Engineer: The target is a DNA-binding MarR family transcriptional regulator from Paenibacillaceae: MTDSSSYDLQRSVGFMLGTAYRKASALFQSRLKRFDITPEQWSILYQVDLADGLIQKEIAERAGKDRPTTTRILDHLERKELVARRTDKRDRRSFQVGITDKGRNLIRETLPIEIKSNEDVRSCMSEEEYETLMRLLIRIDHYTKDILERE

The starting design is a 71-residue minibinder: MSEEFKKILADLEGRVAAAIASGGLEPIAKEKERASKEYMQMAKGLSGEEVYAIYLAYRKLHSALRRVEQQ

Folding the sequences together gives this model.
């Protein structure tokens, strides 16, 4: 069976990854309603809590987001007093970002929710399938990053 | 927290401390991967406080890895 016109965009890697992400994110969002934080904002707050003194560029990279989006989220988190910025001694145009006590308490309250949400999604696959999925996602990330850097 | 969980946490914290004390990129990265797997397997039956306690140990590995990578 050879039909070169049978390409199905809905079976493409990009479409499938986007769809899966949006559904998983929606699940997490549904469980975060009372905390007034979105999954995208949460992921930034998590990275700030995980590693002390990251600058905005590093946070964007770790969270898998572009720098303008990361800046807008950090501005929002700072207005809510969940994070605080301080001047980076290495580059005065950059700020180190630290978590506040309020931000740490929010992570403490919401981290179990994220873990449960992640486990609910993971439960549709075996441990072996999950490990394979993680390896493939990391491979896609690194390979496309290499392509982008060559262009 | 149960006595069983306290023993599990103490073991994890001990392995984390040993990995960090080594000062080596590979021992720290290896323990981070192991701890991540244990965390994923254990989270099903843990309370929020227990989950956070394990997270704190994991956070130490992440911070230590970053410091070693900056050298």
């Amino acid at each position: 069976m050879t039909d070169s016109s049978s390409y199905d965009l809905q079976r493409s890697v990009g479409f499938m990854l986007g769809t899966a992400y949006r559904k998983a994110s929606a699940l997490f969002q549904s469980r975060l309603k009372r905390f007034d934080i979105t999954p995208e904002q949460w992921s930034i707050l998590y990275q700030v809590d995980l590693a002390d003194g990251l600058i905005q560029k590093e946070i964007a990279e770790r969270a898998g987001k572009d720098r303008p989006t990361t800046t807008r989220i950090l501005d929002h988190l700072e207005r809510k007093e969940l994070v605080a910025r301080r001047t980076d001694k290495r580059d005065r145009r950059s700020f180190q970002v630290g978590i506040t006590d309020k931000g740490r308490n929010l992570i403490r309250e919401t981290l179990p929710i994220e873990i449960k949400s992640n486990e609910d999604v993971r439960s549709c696959m075996s441990e072996e399938e999950y490990e394979t999925l993680m390896r493939l996602l990391i491979r896609i990330d690194h390979y496309t990053k290499d392509i982008l850097e060559r262009e | 927290m149960s006595e069983e969980f306290k023993k599990i946490l103490a073991d994890l914290e001990g392995r984390v401390a040993a990995a960090i004390a080594s000062g080596g990129l590979e021992p720290i990265a290896k323990e981070k991967e192991r701890a991540s797997k244990e965390y994923m397997q254990m989270a099903k039956g843990l309370s929020g406080e227990e989950v956070y306690a394990i997270y704190l140990a994991y956070r130490k590995l992440h911070s230590a890895l970053r410091r070693v990578e900056q050298q």

Where do they meet?

Analyst: Mostly along target helices. The binder's third helix lies against target Tyr46, Asp49, Leu50, Arg108 and Leu111 and reaches the loop at Ala51 and Asp52. Its second helix meets target Ile115 and Glu119. Every structure and outcome here comes from computation, not experiment.

Engineer: The first mutation in the binder is p.Arg66Gln. This third-helix arginine touches target Ala51 and hydrogen-bonds to the Asp52 backbone, close to Arg62. What happens?

Analyst: It ranks about the same, so the start remains the incumbent, the best design so far. Glutamine only grazes target Ala51 and Leu54. Relief from repulsion by target Arg62 may offset the lost bond.

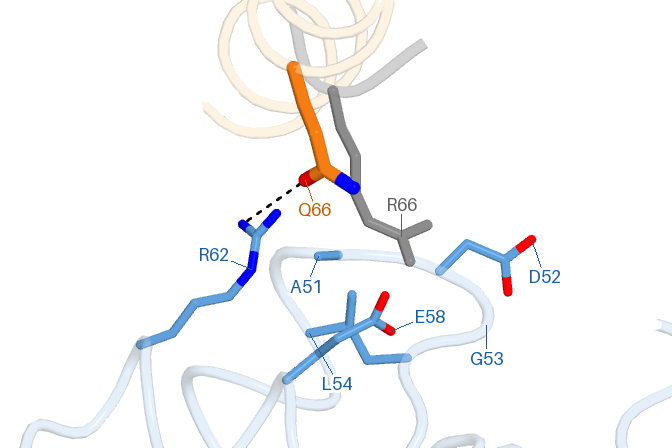
Binder p.Arg66Gln is shown with the old side chain gray, the new one orange, and target residues including Ala51, Asp52 and Arg62 blue. These views use one predicted model apiece and draw its polar contacts as dashes; some don't hold up in repeat predictions, and the text doesn't count them.

Engineer: What about p.Val51Phe, early in the third helix, where valine rests on target Leu111?

Analyst: That ranks lower. No reliable bound arrangement emerges, so I can only infer that the rigid ring fits poorly there.

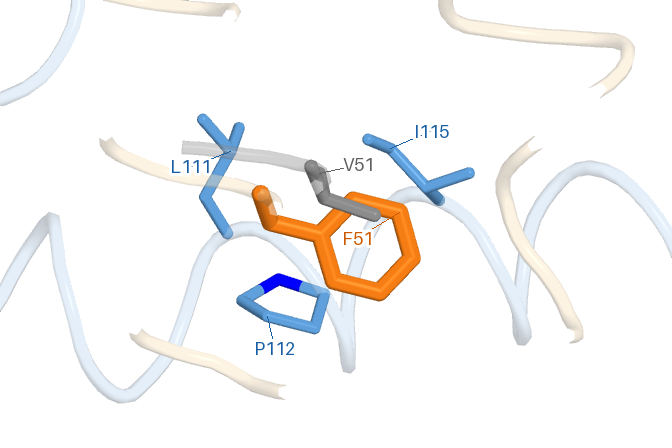
Binder p.Val51Phe appears beside target Leu111, Pro112 and Ile115.

Engineer: On the same helix, Arg59 forms a salt bridge with target Asp49 but lies near the positive Arg104. How does p.Arg59Leu fare?

Analyst: Lower than the incumbent. Its placement is uncertain, plausibly because leucine cannot pair with the aspartate's charge.

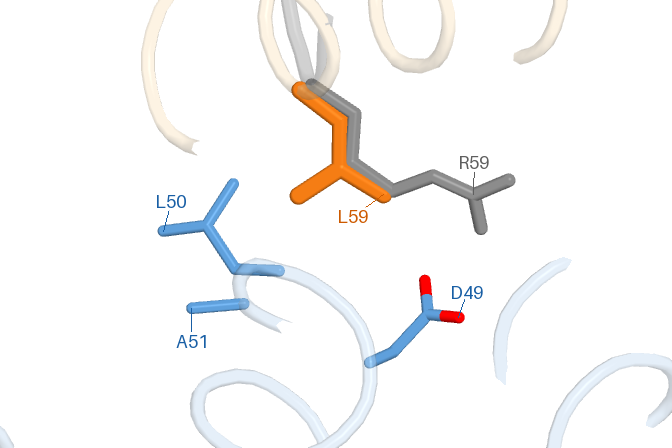
Binder p.Arg59Leu is laid onto the earlier design's pose, by target Asp49, Leu50 and Ala51.

Engineer: The next trial pairs p.Met40Ser with p.Arg59Trp. Met40, in the second helix, skims target Asn118 and Arg122, while Arg59 holds that salt bridge.

Analyst: The pair ranks far lower and has no dependable docking. Trading charge for a bulky ring may hurt, but the serine's share cannot be separated.

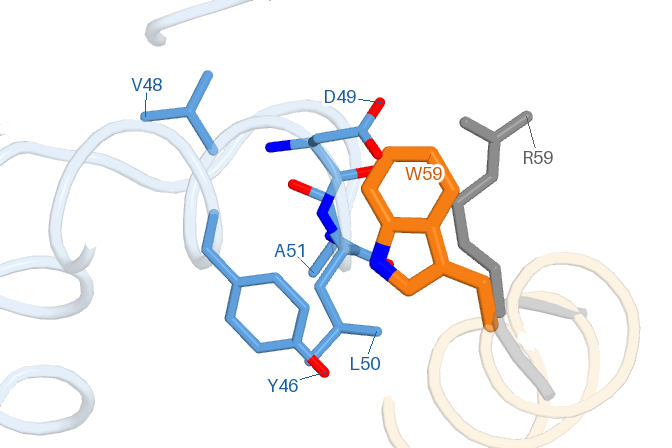
Binder p.Arg59Trp is overlaid on the earlier design's pose, near target Tyr46, Asp49 and Leu50.

Engineer: And p.Gln41Met? That second-helix glutamine hardly reaches target Glu127.

Analyst: The ranking is essentially unchanged. Methionine makes equally little contact, which suggests a peripheral position. Binder Lys44 gains a backbone hydrogen bond to target Glu119, but the incumbent stays.

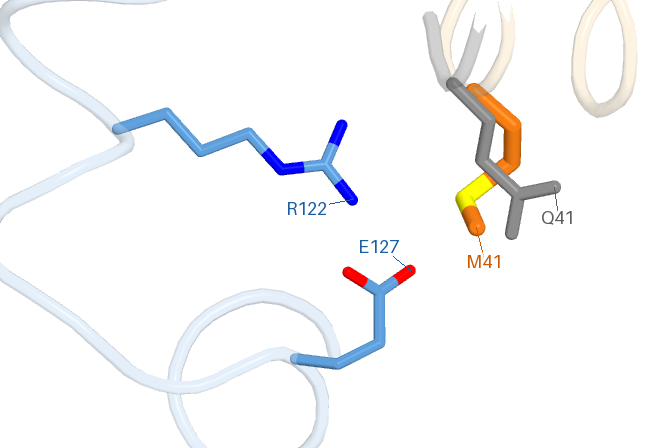
Binder p.Gln41Met is drawn with target Arg122 and Glu127.

Engineer: Tyr55, in the third helix, sits against target Tyr46, Asp49 and Leu111 and hydrogen-bonds to Asp49. What does p.Tyr55Val do?

Analyst: It ranks far lower, with no trustworthy position on the target. Valine probably lacks the reach to cover that patch, and it has no hydroxyl for the aspartate.

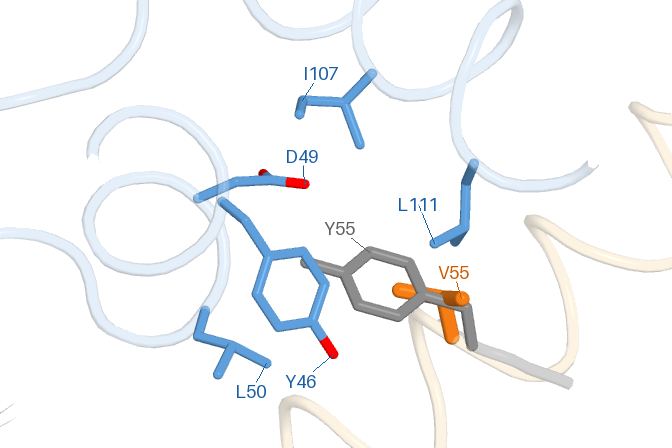
Binder p.Tyr55Val is shown among target Tyr46, Asp49 and Leu111.

Engineer: How about p.Lys37Ala, at a second-helix lysine with no lasting target contact?

Analyst: It comes out about level and is not kept. Alanine makes no lasting contact either, which probably explains the tie. Elsewhere, binder Arg66 gains a hydrogen bond to the target's Gly53 backbone.

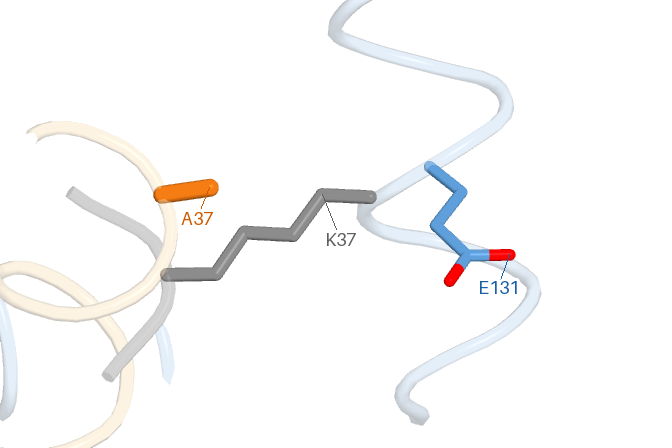
Binder p.Lys37Ala appears with target Glu131.

Engineer: Then p.Val51Ile, again replacing the valine on target Leu111?

Analyst: This ranks higher and becomes the incumbent. Isoleucine keeps target Leu111 and adds Pro112 and Ile115, and the bond from binder Arg66 to target Gly53 appears here too. One extra carbon seems to fill a hydrophobic patch that suits phenylalanine's ring poorly.

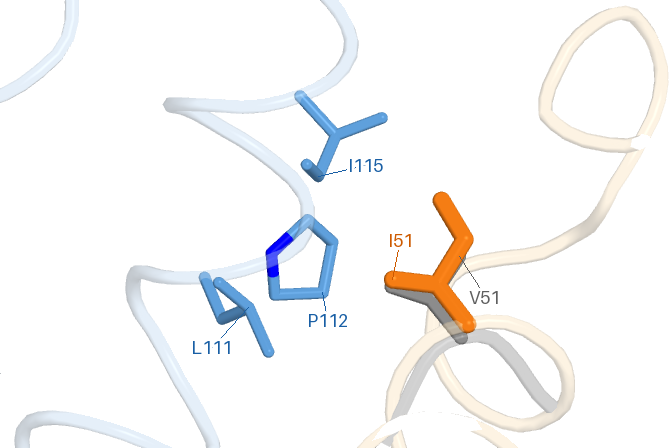
Binder p.Val51Ile is drawn against target Leu111, Pro112 and Ile115.

Engineer: Next come p.Tyr55Lys and p.Arg66Leu together. Tyr55 now also touches target Leu50 and Ile107. Arg66, besides bonding to Gly53, meets target Leu54 and forms a salt bridge with target Glu58.

Analyst: The variant ranks far lower and cannot be placed with confidence. I suspect the lost tyrosine, given the valine result and the tolerance of glutamine at 66, though this trial isolates neither mutation.

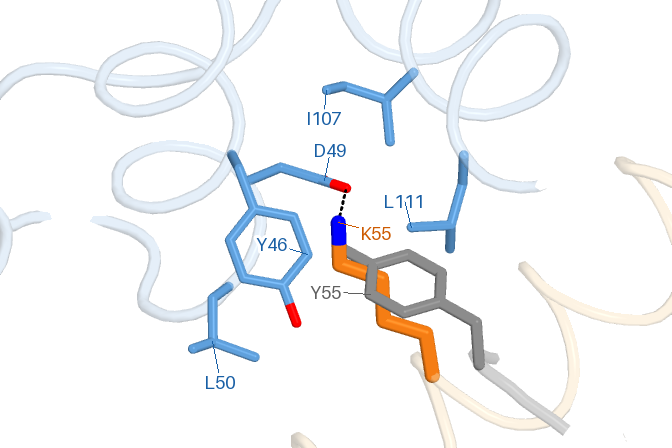
Binder p.Tyr55Lys is shown with target Tyr46, Asp49, Leu50, Ile107 and Leu111.

Engineer: What of p.Met40Trp with p.Arg59Tyr? In the incumbent, Met40 leans on target Tyr130, and Arg59 touches target Leu50 while pairing with Asp49.

Analyst: Together they rank far lower, leaving no reliable contacts to read. That fits a need for arginine's charge at 59, although tryptophan's bulk at 40 could contribute.

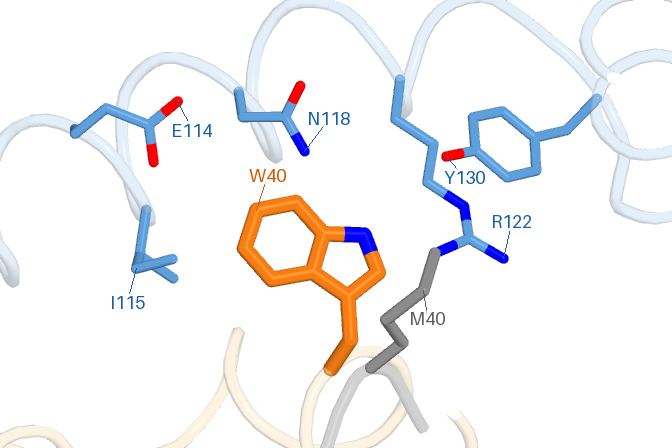
Binder p.Met40Trp is laid onto the earlier design's pose, near target Asn118, Arg122 and Tyr130.

Engineer: Ala43, in the second helix, just brushes target Ile115. Where does p.Ala43Leu land?

Analyst: About even, so alanine stays. Leucine settles against target Ile115, and binder Gln41 gains a hydrogen bond to target Glu127, but binder Tyr39 loses its own Ile115 contact. One contact may simply replace another.

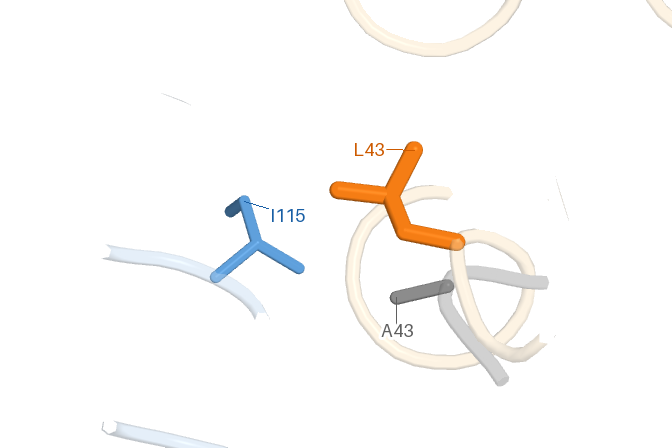
Binder p.Ala43Leu appears beside target Ile115.

Engineer: Another trial combines p.Ile51Arg and p.Tyr58Phe. Ile51 covers target Leu111, Pro112 and Ile115, and Tyr58, further along the helix, lies on target Leu50.

Analyst: Far lower is where that ranks, with no convincing bound model. Putting a charge on a hydrophobic patch is the likelier cause, but removal of the Tyr58 hydroxyl is not tested alone.

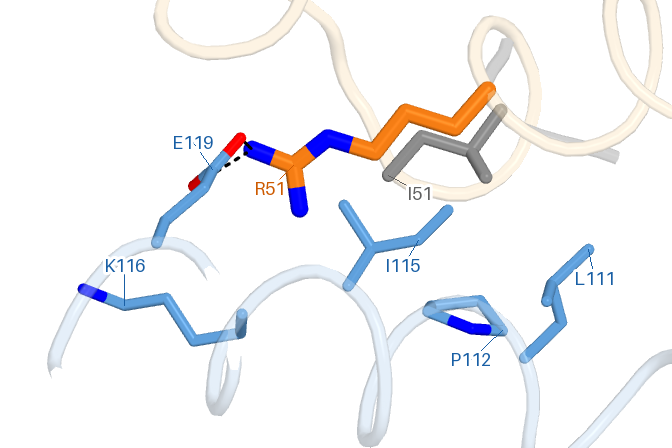
Binder p.Ile51Arg is shown with target residues including Leu111, Pro112 and Ile115.

Engineer: And p.Met40His with p.Ser63Asn? Met40 contacts target Tyr130, while Ser63, in the third helix, scarcely meets target Leu50.

Analyst: The pair ranks higher, and both carry forward. His40 hydrogen-bonds to target Arg122, and Asn63 to the target backbone at Leu50 and Asp52. The binder's Leu46 backbone also bonds to target Lys116, its Arg59 forms a salt bridge with target Asp52, and its His62 reaches target Ala51. Meanwhile, binder Ile51 loses target Leu111, and Tyr55 loses target Leu50 and Ile107. The new polar contacts probably outweigh the lost packing, but neither mutation can take the credit alone.

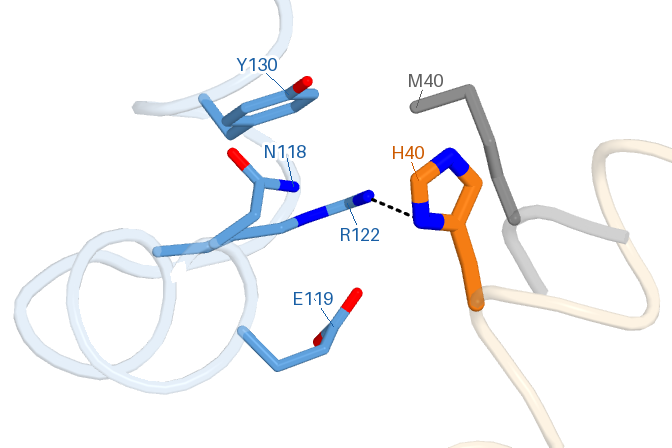
Binder p.Met40His is drawn with target Asn118, Glu119, Arg122 and Tyr130.

Engineer: Tyr39, in the second helix, now only grazes target Leu111 and Ile115. What follows from p.Tyr39Leu?

Analyst: A higher rank, and a new incumbent. Leucine nestles against target Ile115, so a compact aliphatic side chain seems to fit this surface better than the ring.

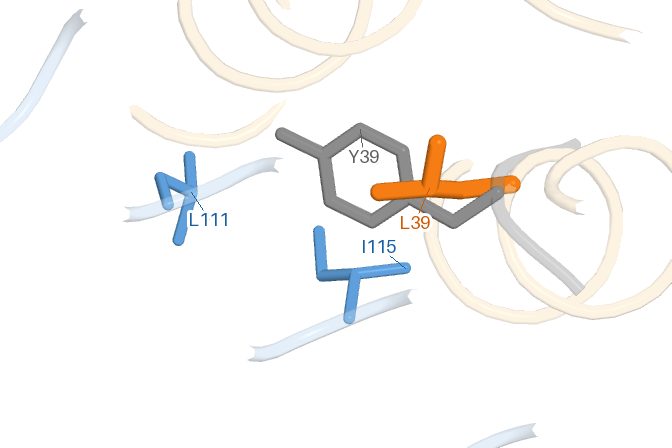
Binder p.Tyr39Leu appears next to target Leu111 and Ile115.

Engineer: Consider p.Gly48Ile with p.Tyr52Trp, near the start of the third helix. Gly48 has marginal contact with target Pro112, and Tyr52 lies along target Arg108.

Analyst: The ranking hardly moves, and neither is kept. Ile48 meets target Arg108, and Trp52 spans target Arg104, Ile107 and Arg108. Other binder residues gain contacts with target Leu50 and Leu111, but those with Lys116 go, as does a hydrogen bond that the incumbent's His40 makes to target Glu119. The gains and losses may cancel.

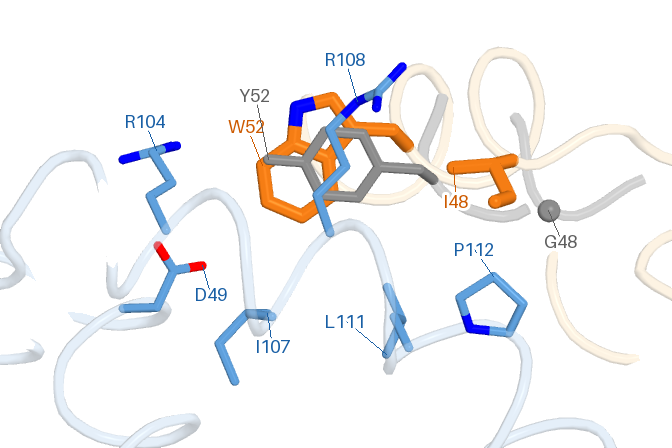
Binder p.Tyr52Trp and p.Gly48Ile are shown near target Arg104, Ile107, Arg108 and Pro112.

Engineer: What about p.Tyr55Ile? The tyrosine still touches target Tyr46 and Leu111 and hydrogen-bonds to Asp49.

Analyst: It ranks far lower, and its docking is unresolved. As with valine, hydrophobicity alone apparently cannot replace a long ring tipped with a hydroxyl.

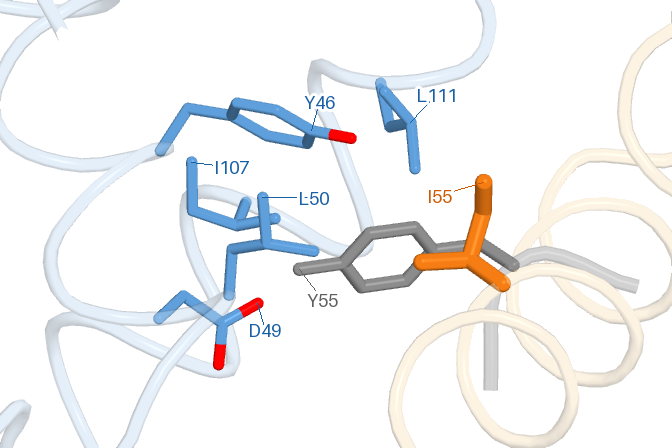
Binder p.Tyr55Ile is drawn among target Tyr46, Asp49 and Leu111.

Engineer: Which design is best overall?

Analyst: The one carrying p.Tyr39Leu, p.Met40His, p.Val51Ile and p.Ser63Asn. It ranks far higher than the start, and its predicted interface is confident. Its sequence is: MSEEFKKILADLEGRVAAAIASGGLEPIAKEKERASKELHQMAKGLSGEEIYAIYLAYRKLHNALRRVEQQ

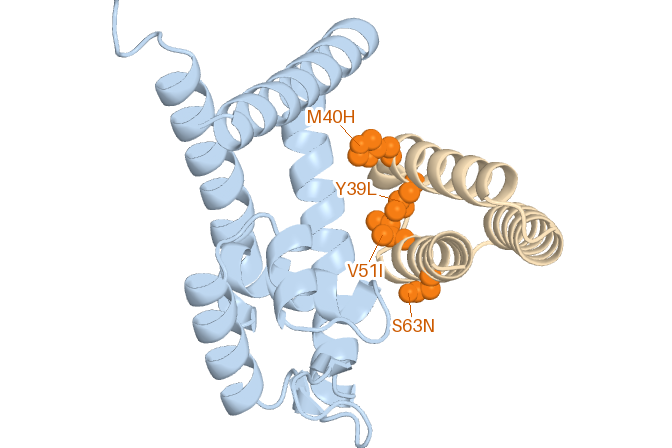
The whole final complex shows the target in pale blue and the binder in pale orange, with side chains that differ from the start as orange spheres.

Engineer: So what does this target want from a binder?

Analyst: The predictions favor a third helix built around Tyr55, with its ring on target Tyr46 and Leu111 and a hydrogen bond to Asp49, and Arg59, whose positive charge faces target Asp49 and Asp52. They favor medium aliphatic side chains nearby: binder Ile51 by target Pro112, and Leu39 on target Ile115.

Toward the edges, they favor hydrogen-bonding groups, supported only as a pair: binder His40, which ends up bonded to target Glu119, and Asn63, on the target's Leu50 and Asp52 backbone. Binder Tyr52 covers target Arg108, and Tyr58 and His62 cover target Leu50, though none is tested alone.

The changes tried at binder positions 37, 41, 43 and 48, and glutamine at 66, bring no predicted gain. The rankings argue against replacing Tyr55, putting an uncharged, hydrophobic residue at 59, or placing an aromatic ring, and probably a charge, at 51.